Designing a minibinder against an HNH nuclease domain-containing protein

Target sequence: MAKSRRAKACDISQAVKAKVWERDQHRCIFCGSAVNVMPNAHVVPASDGGMGIEENIITACTRLAENDCHFRFDNGTKEERAAMYAQARAHLKQFYPNLENIEVRYKKYRF

Starting binder sequence: SRRSRRRYRRLLRRAKRILRRILRAGRDPGESSALSREIKELKEDIQQEIEREKRRGGSLVPRLEELREEIEFVDFLKKEKFEQ

All structures and outcomes described here come from model predictions, and none from experiment.

1. What happens when the binder changes K to R at position 16 and F to Y at position 73? Prediction: computed binding drops sharply, and no reliable pose emerges. In the starting design, K16 on helix 1 touches target N36, while F73 on helix 3 nestles among target K17, W21, M38 and P39. A hydroxyl may suit that largely nonpolar pocket poorly, but the substitutions are not tested separately.

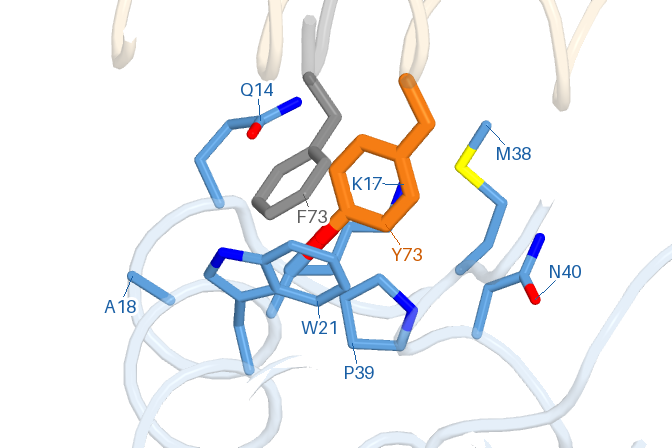
F to Y at position 73 near target K17, W21, M38 and P39, with the old side chain gray, the new one orange and target residues blue. Throughout, dashed lines are the polar contacts of just the one model drawn; a bond that most other predictions lack is treated as absent in the text.

2. How does the binder fare with P to G at position 62 and E to Q at position 70? Prediction: it comes out ahead and becomes the incumbent. Position 62 makes no lasting contact either way. Q70 stays against target M38 but gives up the salt bridge to target R63. The pose shifts, and binder E69 gains contact with target M38 and a hydrogen bond to N40, which may outweigh that loss.

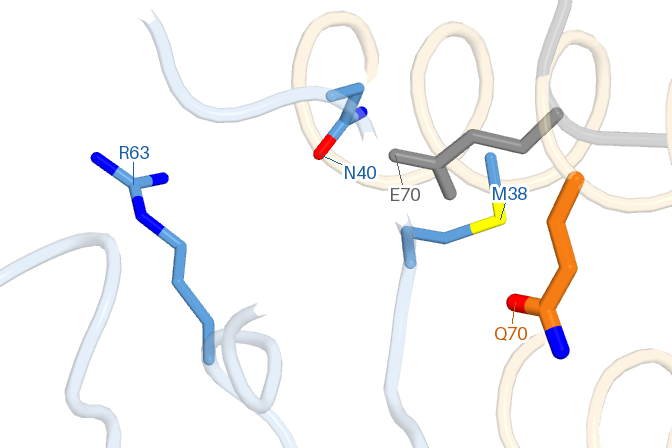
E to Q at position 70, with target M38, N40 and R63.

3. What about R to M at position 63 with F to R at position 73? Prediction: the mutant scores far below the incumbent and has no dependable placement. Methionine removes a positive charge close to the target's own R63. However, R73 would bring one into the nonpolar pocket beside target K17, the likelier source of trouble.

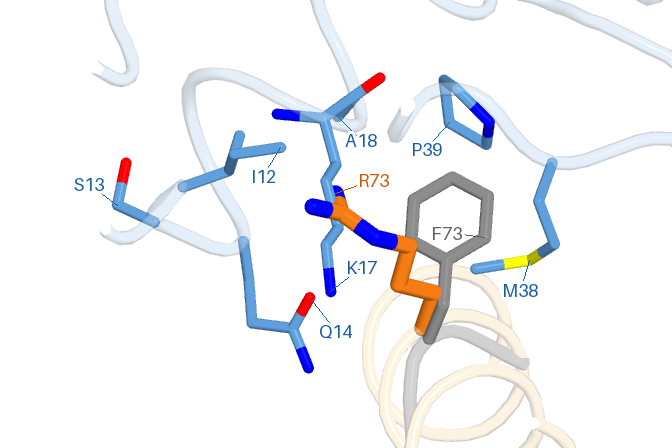
F to R at position 73, laid onto the incumbent's pose, with target K17, A18, M38 and P39.

4. How do L to N at position 23 and F to W at position 73 compare? Prediction: this is a much poorer predicted binder. Position 23, on helix 1, goes from grazing target H26 to grazing A34 and V35. W73 keeps most of the pocket but loses target A18. The pose moves, parting binder Y8 from target L64 despite new contacts elsewhere. The larger ring may not seat as well.

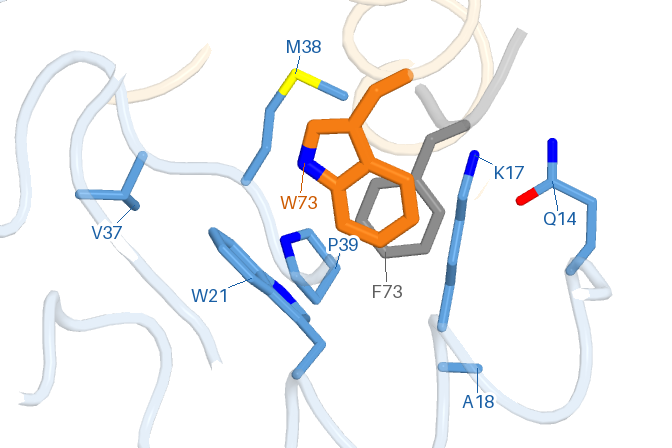
F to W at position 73, with target K17, A18, W21, M38 and P39.

5. What does E to V at position 66 do? Prediction: computed binding goes down. E66, on helix 3, only brushes target R63, and V66 only brushes L64. In this setting, valine seems to gain too little packing to repay the loss of a negative charge near the arginine.

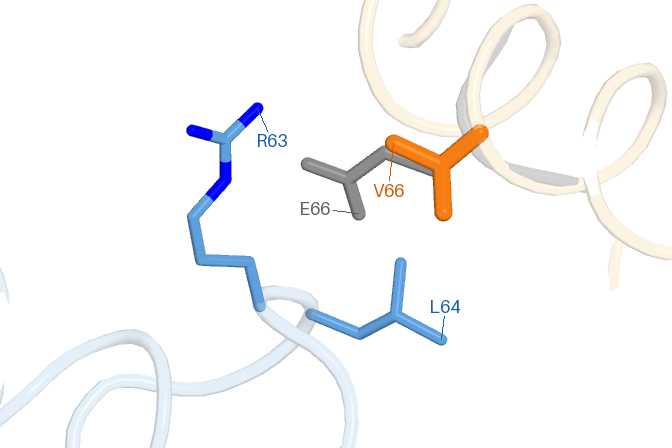
E to V at position 66, with target R63 and L64.

6. What follows from L to Y at position 12 and K to Y at position 16? Prediction: the mutant comes out behind. Y12 leaves target L64 for N36 and T62, hydrogen bonding to the latter, and Y16 rests on V35 and N36. Meanwhile, binder E69 loses target M38. The new contacts apparently do not make up for those surrendered.

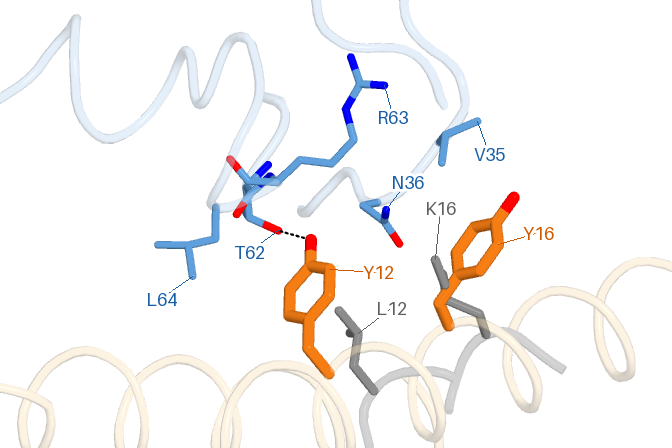
L to Y at position 12 and K to Y at position 16, with target V35, N36, T62 and L64.

7. What is the effect of L to I at position 12, E to M at position 69 and E to V at position 72? Prediction: the set is very harmful, leaving the pose uncertain. In the incumbent, L12 touches target L64, and E72 has a backbone hydrogen bond with Q14. E69 forms a salt bridge with target K17 and a hydrogen bond with N40. Methionine cannot replace that chemistry, though the other substitutions may share the blame.

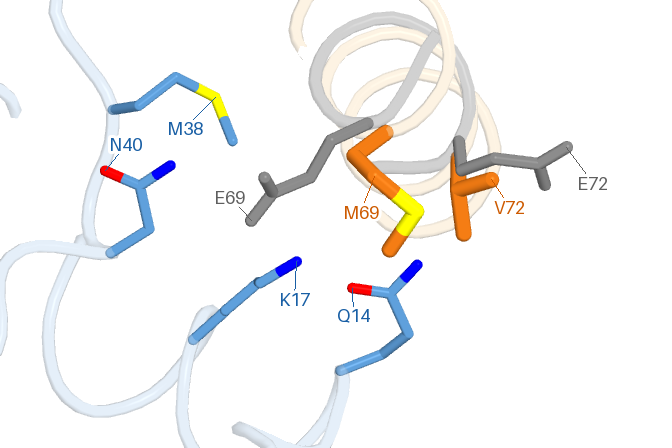
E to M at position 69 and E to V at position 72, laid onto the incumbent's pose, with target Q14, K17, M38 and N40.

8. What if R to P at position 63 joins E to A at position 66 and F to Y at position 73? Prediction: computed binding falls steeply, with no trustworthy pose. Binder R63 and E66 both lie near target R63, and proline could distort their helix. Tyrosine at 73 again accompanies a large loss, again alongside other changes.

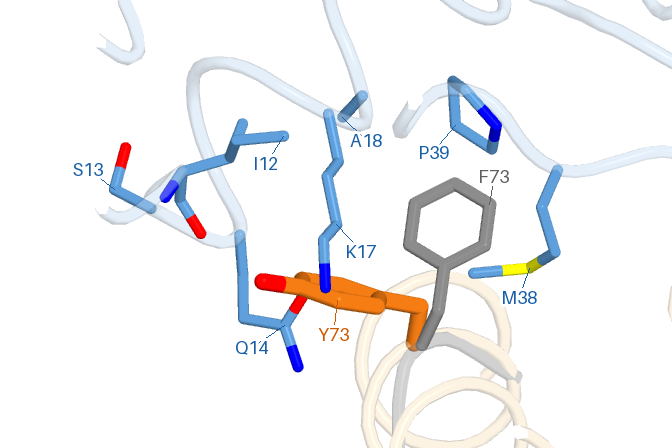
F to Y at position 73, laid onto the incumbent's pose, with target K17, A18, M38 and P39.

9. Where do L to F at position 19 and L to E at position 77 lead? Prediction: the mutant lands far behind, without a settled position on the target. L19, on helix 1, lightly touches target W21, and L77, on helix 3, leans against it. A charged glutamate is probably a poor partner for that aromatic surface.

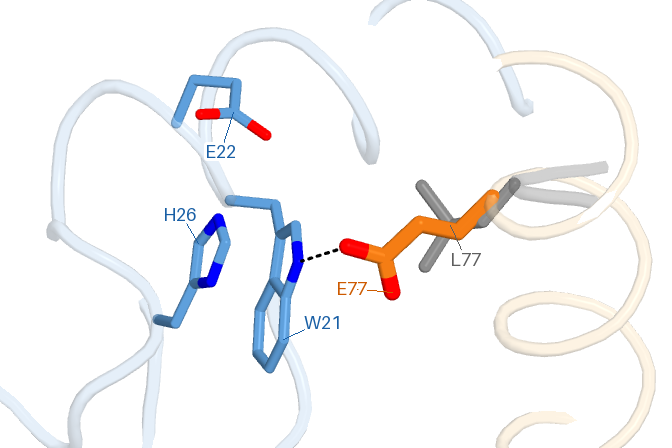
L to E at position 77, with target W21, E22 and H26.

10. And K to R at position 16 with L to F at position 19? Prediction: the mutant scores below the incumbent. Faint contacts become firmer, R16 with target N36 and F19 with W21, so the contacts do not explain the decline. The milder loss suggests that Y73 and E77 contributed to the larger drops in mutants 1 and 9.

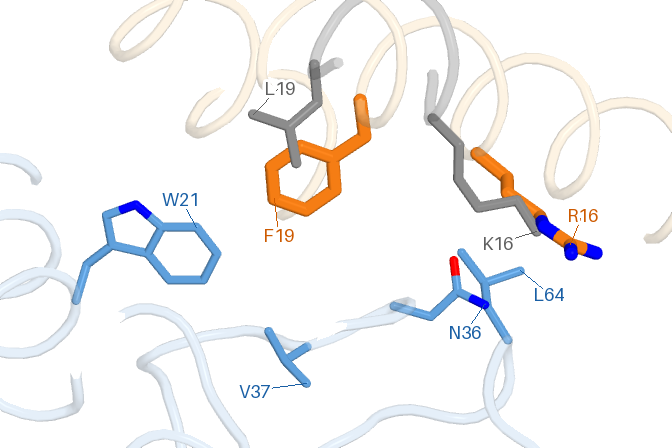
K to R at position 16 and L to F at position 19, with target W21 and N36.

11. What comes of R to T at position 63, E to W at position 69 and F to H at position 76? Prediction: the result is a far poorer predicted binder whose pose is unresolved. Threonine removes the like charge near target R63, but tryptophan cannot form the salt bridge to K17. Histidine also makes the ring that covered target Q14 and A18 smaller and more polar.

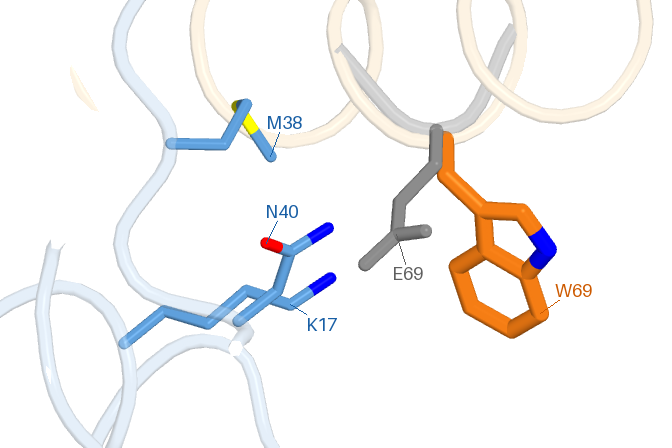
E to W at position 69, laid onto the incumbent's pose, with target K17, M38 and N40.

12. What does E to R at position 69 do alone? Prediction: computed binding plunges, and no convincing pose remains. E69 pairs with target K17, hydrogen bonds to N40 and touches M38, whereas arginine would set positive charge against the lysine. Together with mutants 7 and 11, this points to a need for an acidic side chain here.

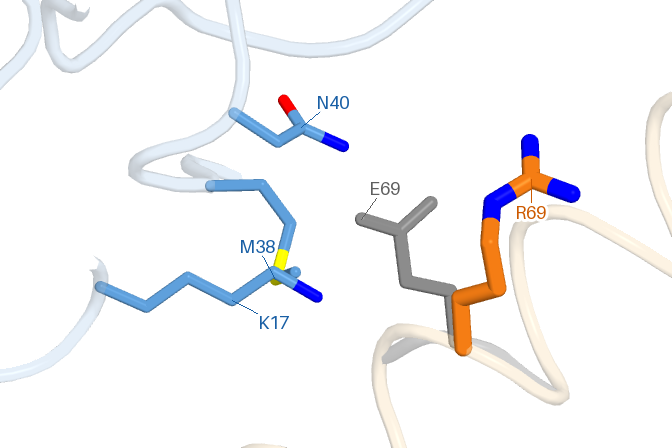
E to R at position 69, laid onto the incumbent's pose, with target K17, M38 and N40.

13. How does the binder respond to R to D at position 63 and F to Y at position 76? Prediction: the mutant scores above the incumbent and replaces it. Binder D63 forms a salt bridge with target R63, turning repulsion into attraction. Y76 keeps target Q14 but loses A18. The charge reversal is the more plausible source of the gain, although it is not isolated.

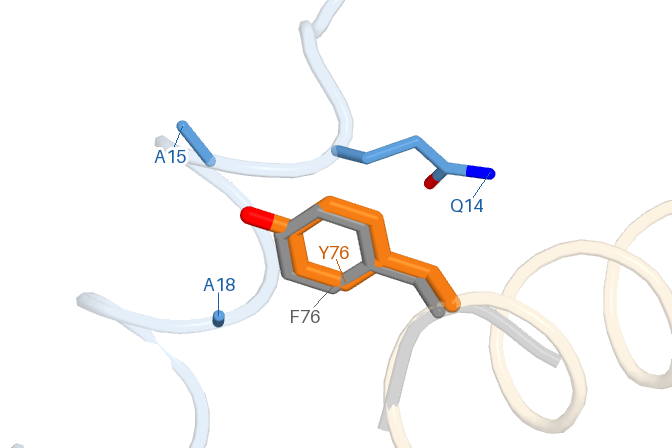
F to Y at position 76, with target Q14, A15 and A18.

14. What about E to K at position 66 and L to Y at position 77? Prediction: the pair is strongly harmful. E66 lies against target T62, while K66 finds no stable partner and adds positive charge in the region of target R63. Y77 keeps target W21 and gains a hydrogen bond to E22. The lysine may be the problem, or the bulkier ring may fit poorly.

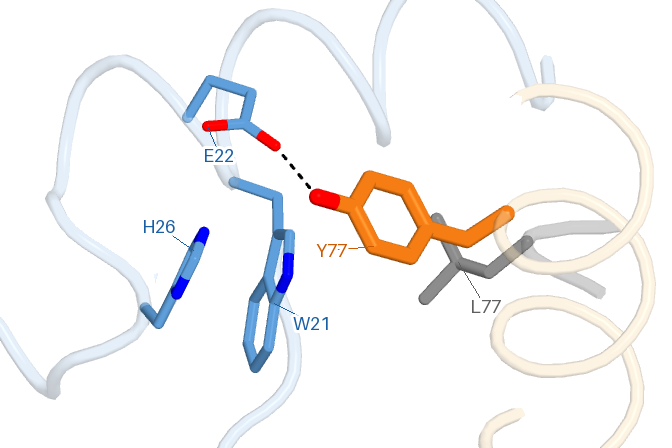
L to Y at position 77, with target W21, E22 and H26.

15. What happens with Y to L at position 8, R to A at position 21 and L to A at position 67? Prediction: this is a better predicted binder, and it takes over as incumbent. L8, on helix 1, meets target L64 just as tyrosine does. Positions 21 and 67 have no persistent target contact before or after, so the contacts leave the gain unexplained.

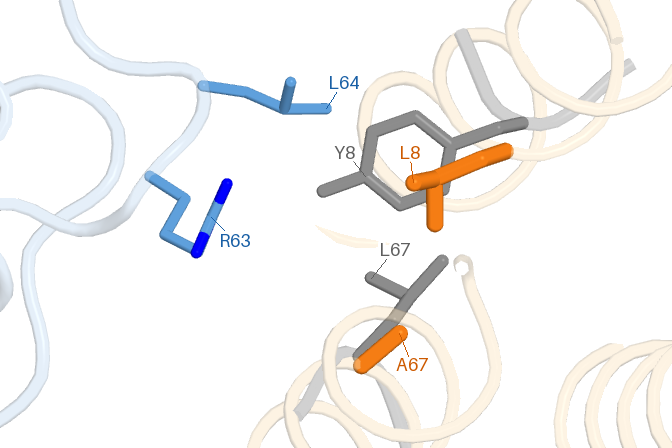
Y to L at position 8 and L to A at position 67, with target R63 and L64.

16. What is the effect of F to A at position 73? Prediction: the mutant falls far behind and cannot be placed reliably. Alanine is too small to span target K17, A18, W21, M38 and P39 as the ring does. This lone substitution is the clearest evidence that F73 anchors the modelled interface.

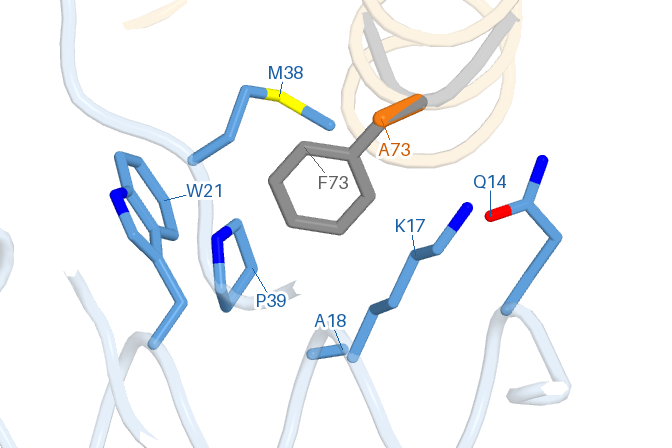
F to A at position 73, laid onto the incumbent's pose, with target K17, A18, W21, M38 and P39.

17. How do K to Y at position 16 and E to P at position 69 fare? Prediction: computed binding goes down a long way. Y16 settles against target N36 and M38, where lysine only skims V35 and N36. P69 merely grazes target K17, losing the salt bridge and the N40 hydrogen bond. Binder L23 slips from target W21 to H26, and the backbone bond between binder E72 and target Q14 disappears. Proline probably both removes the acid and disturbs helix 3.

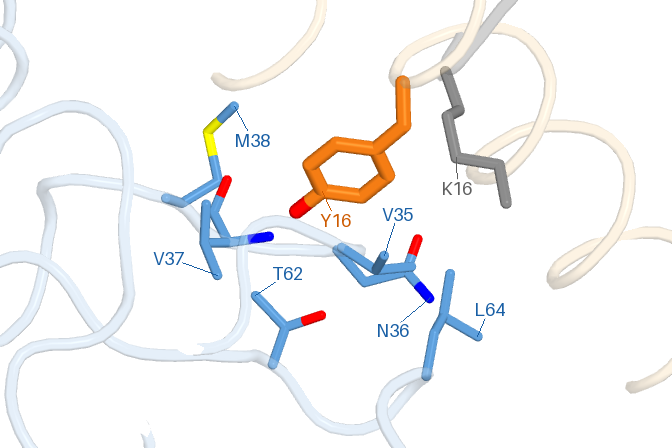
K to Y at position 16, with target V35, N36 and M38.

18. What does E to V at position 66 do in the present incumbent? Prediction: it is helpful, and the mutant becomes the incumbent. E66 has only slight contact with target N40 and T62, whereas V66 fits against T62, R63 and L64. Binder K16 also closes on target V35. The same substitution loses in mutant 5. Perhaps D63 now supplies the charge that target R63 favors, freeing position 66 for nonpolar packing, though other residues have changed too.

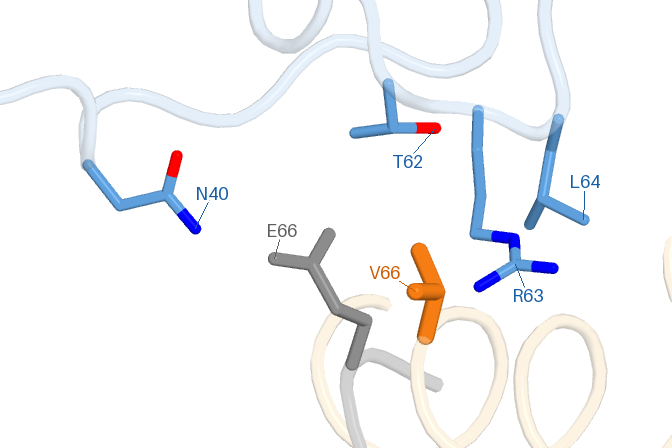
E to V at position 66, with target N40, T62, R63 and L64.

The best design overall is mutant 18, which also carries the substitutions of mutants 2, 13 and 15. It is a far better predicted binder than the start, with a confidently modelled interface.

Final binder sequence: SRRSRRRLRRLLRRAKRILRAILRAGRDPGESSALSREIKELKEDIQQEIEREKRRGGSLVGDLEVAREQIEFVDYLKKEKFEQ

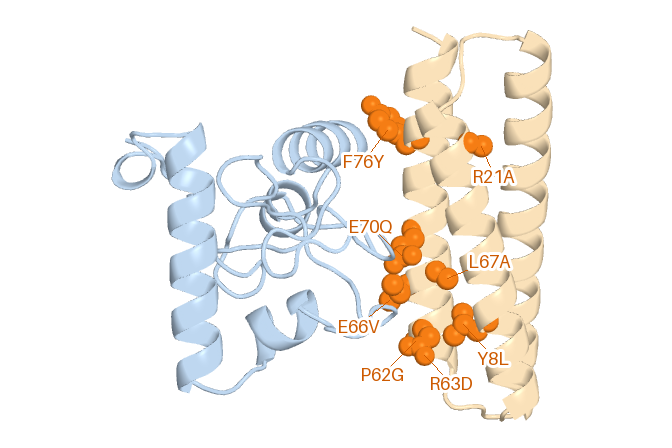
The whole final complex, with the target pale blue, the binder pale orange and side chains that differ from the start as orange spheres.

The predictions favor a binder whose helix 3 carries most of the interface. It needs phenylalanine at 73 for the pocket of target K17, A18, W21, M38 and P39, and glutamate at 69 for target K17 and N40. Around target T62, R63 and L64, the favored pairing is an acid at binder position 63 with a compact nonpolar valine at 66.

With less direct support, they favor binder Q70, which finally hydrogen bonds to target N36 and T62, and an aromatic ring at 76 over target Q14, A15 and A18. Binder leucines at 19, 23 and 77 cover target W21, and another at 12 meets target L64.

The predictions argue against replacing binder F73 or E69, facing target K17 or R63 with positive charge, and putting proline in the binding stretch of helix 3. Bulkier residues at binder positions 12, 16, 19 and 77 bring no predicted benefit in the combinations tried, even when they add contacts.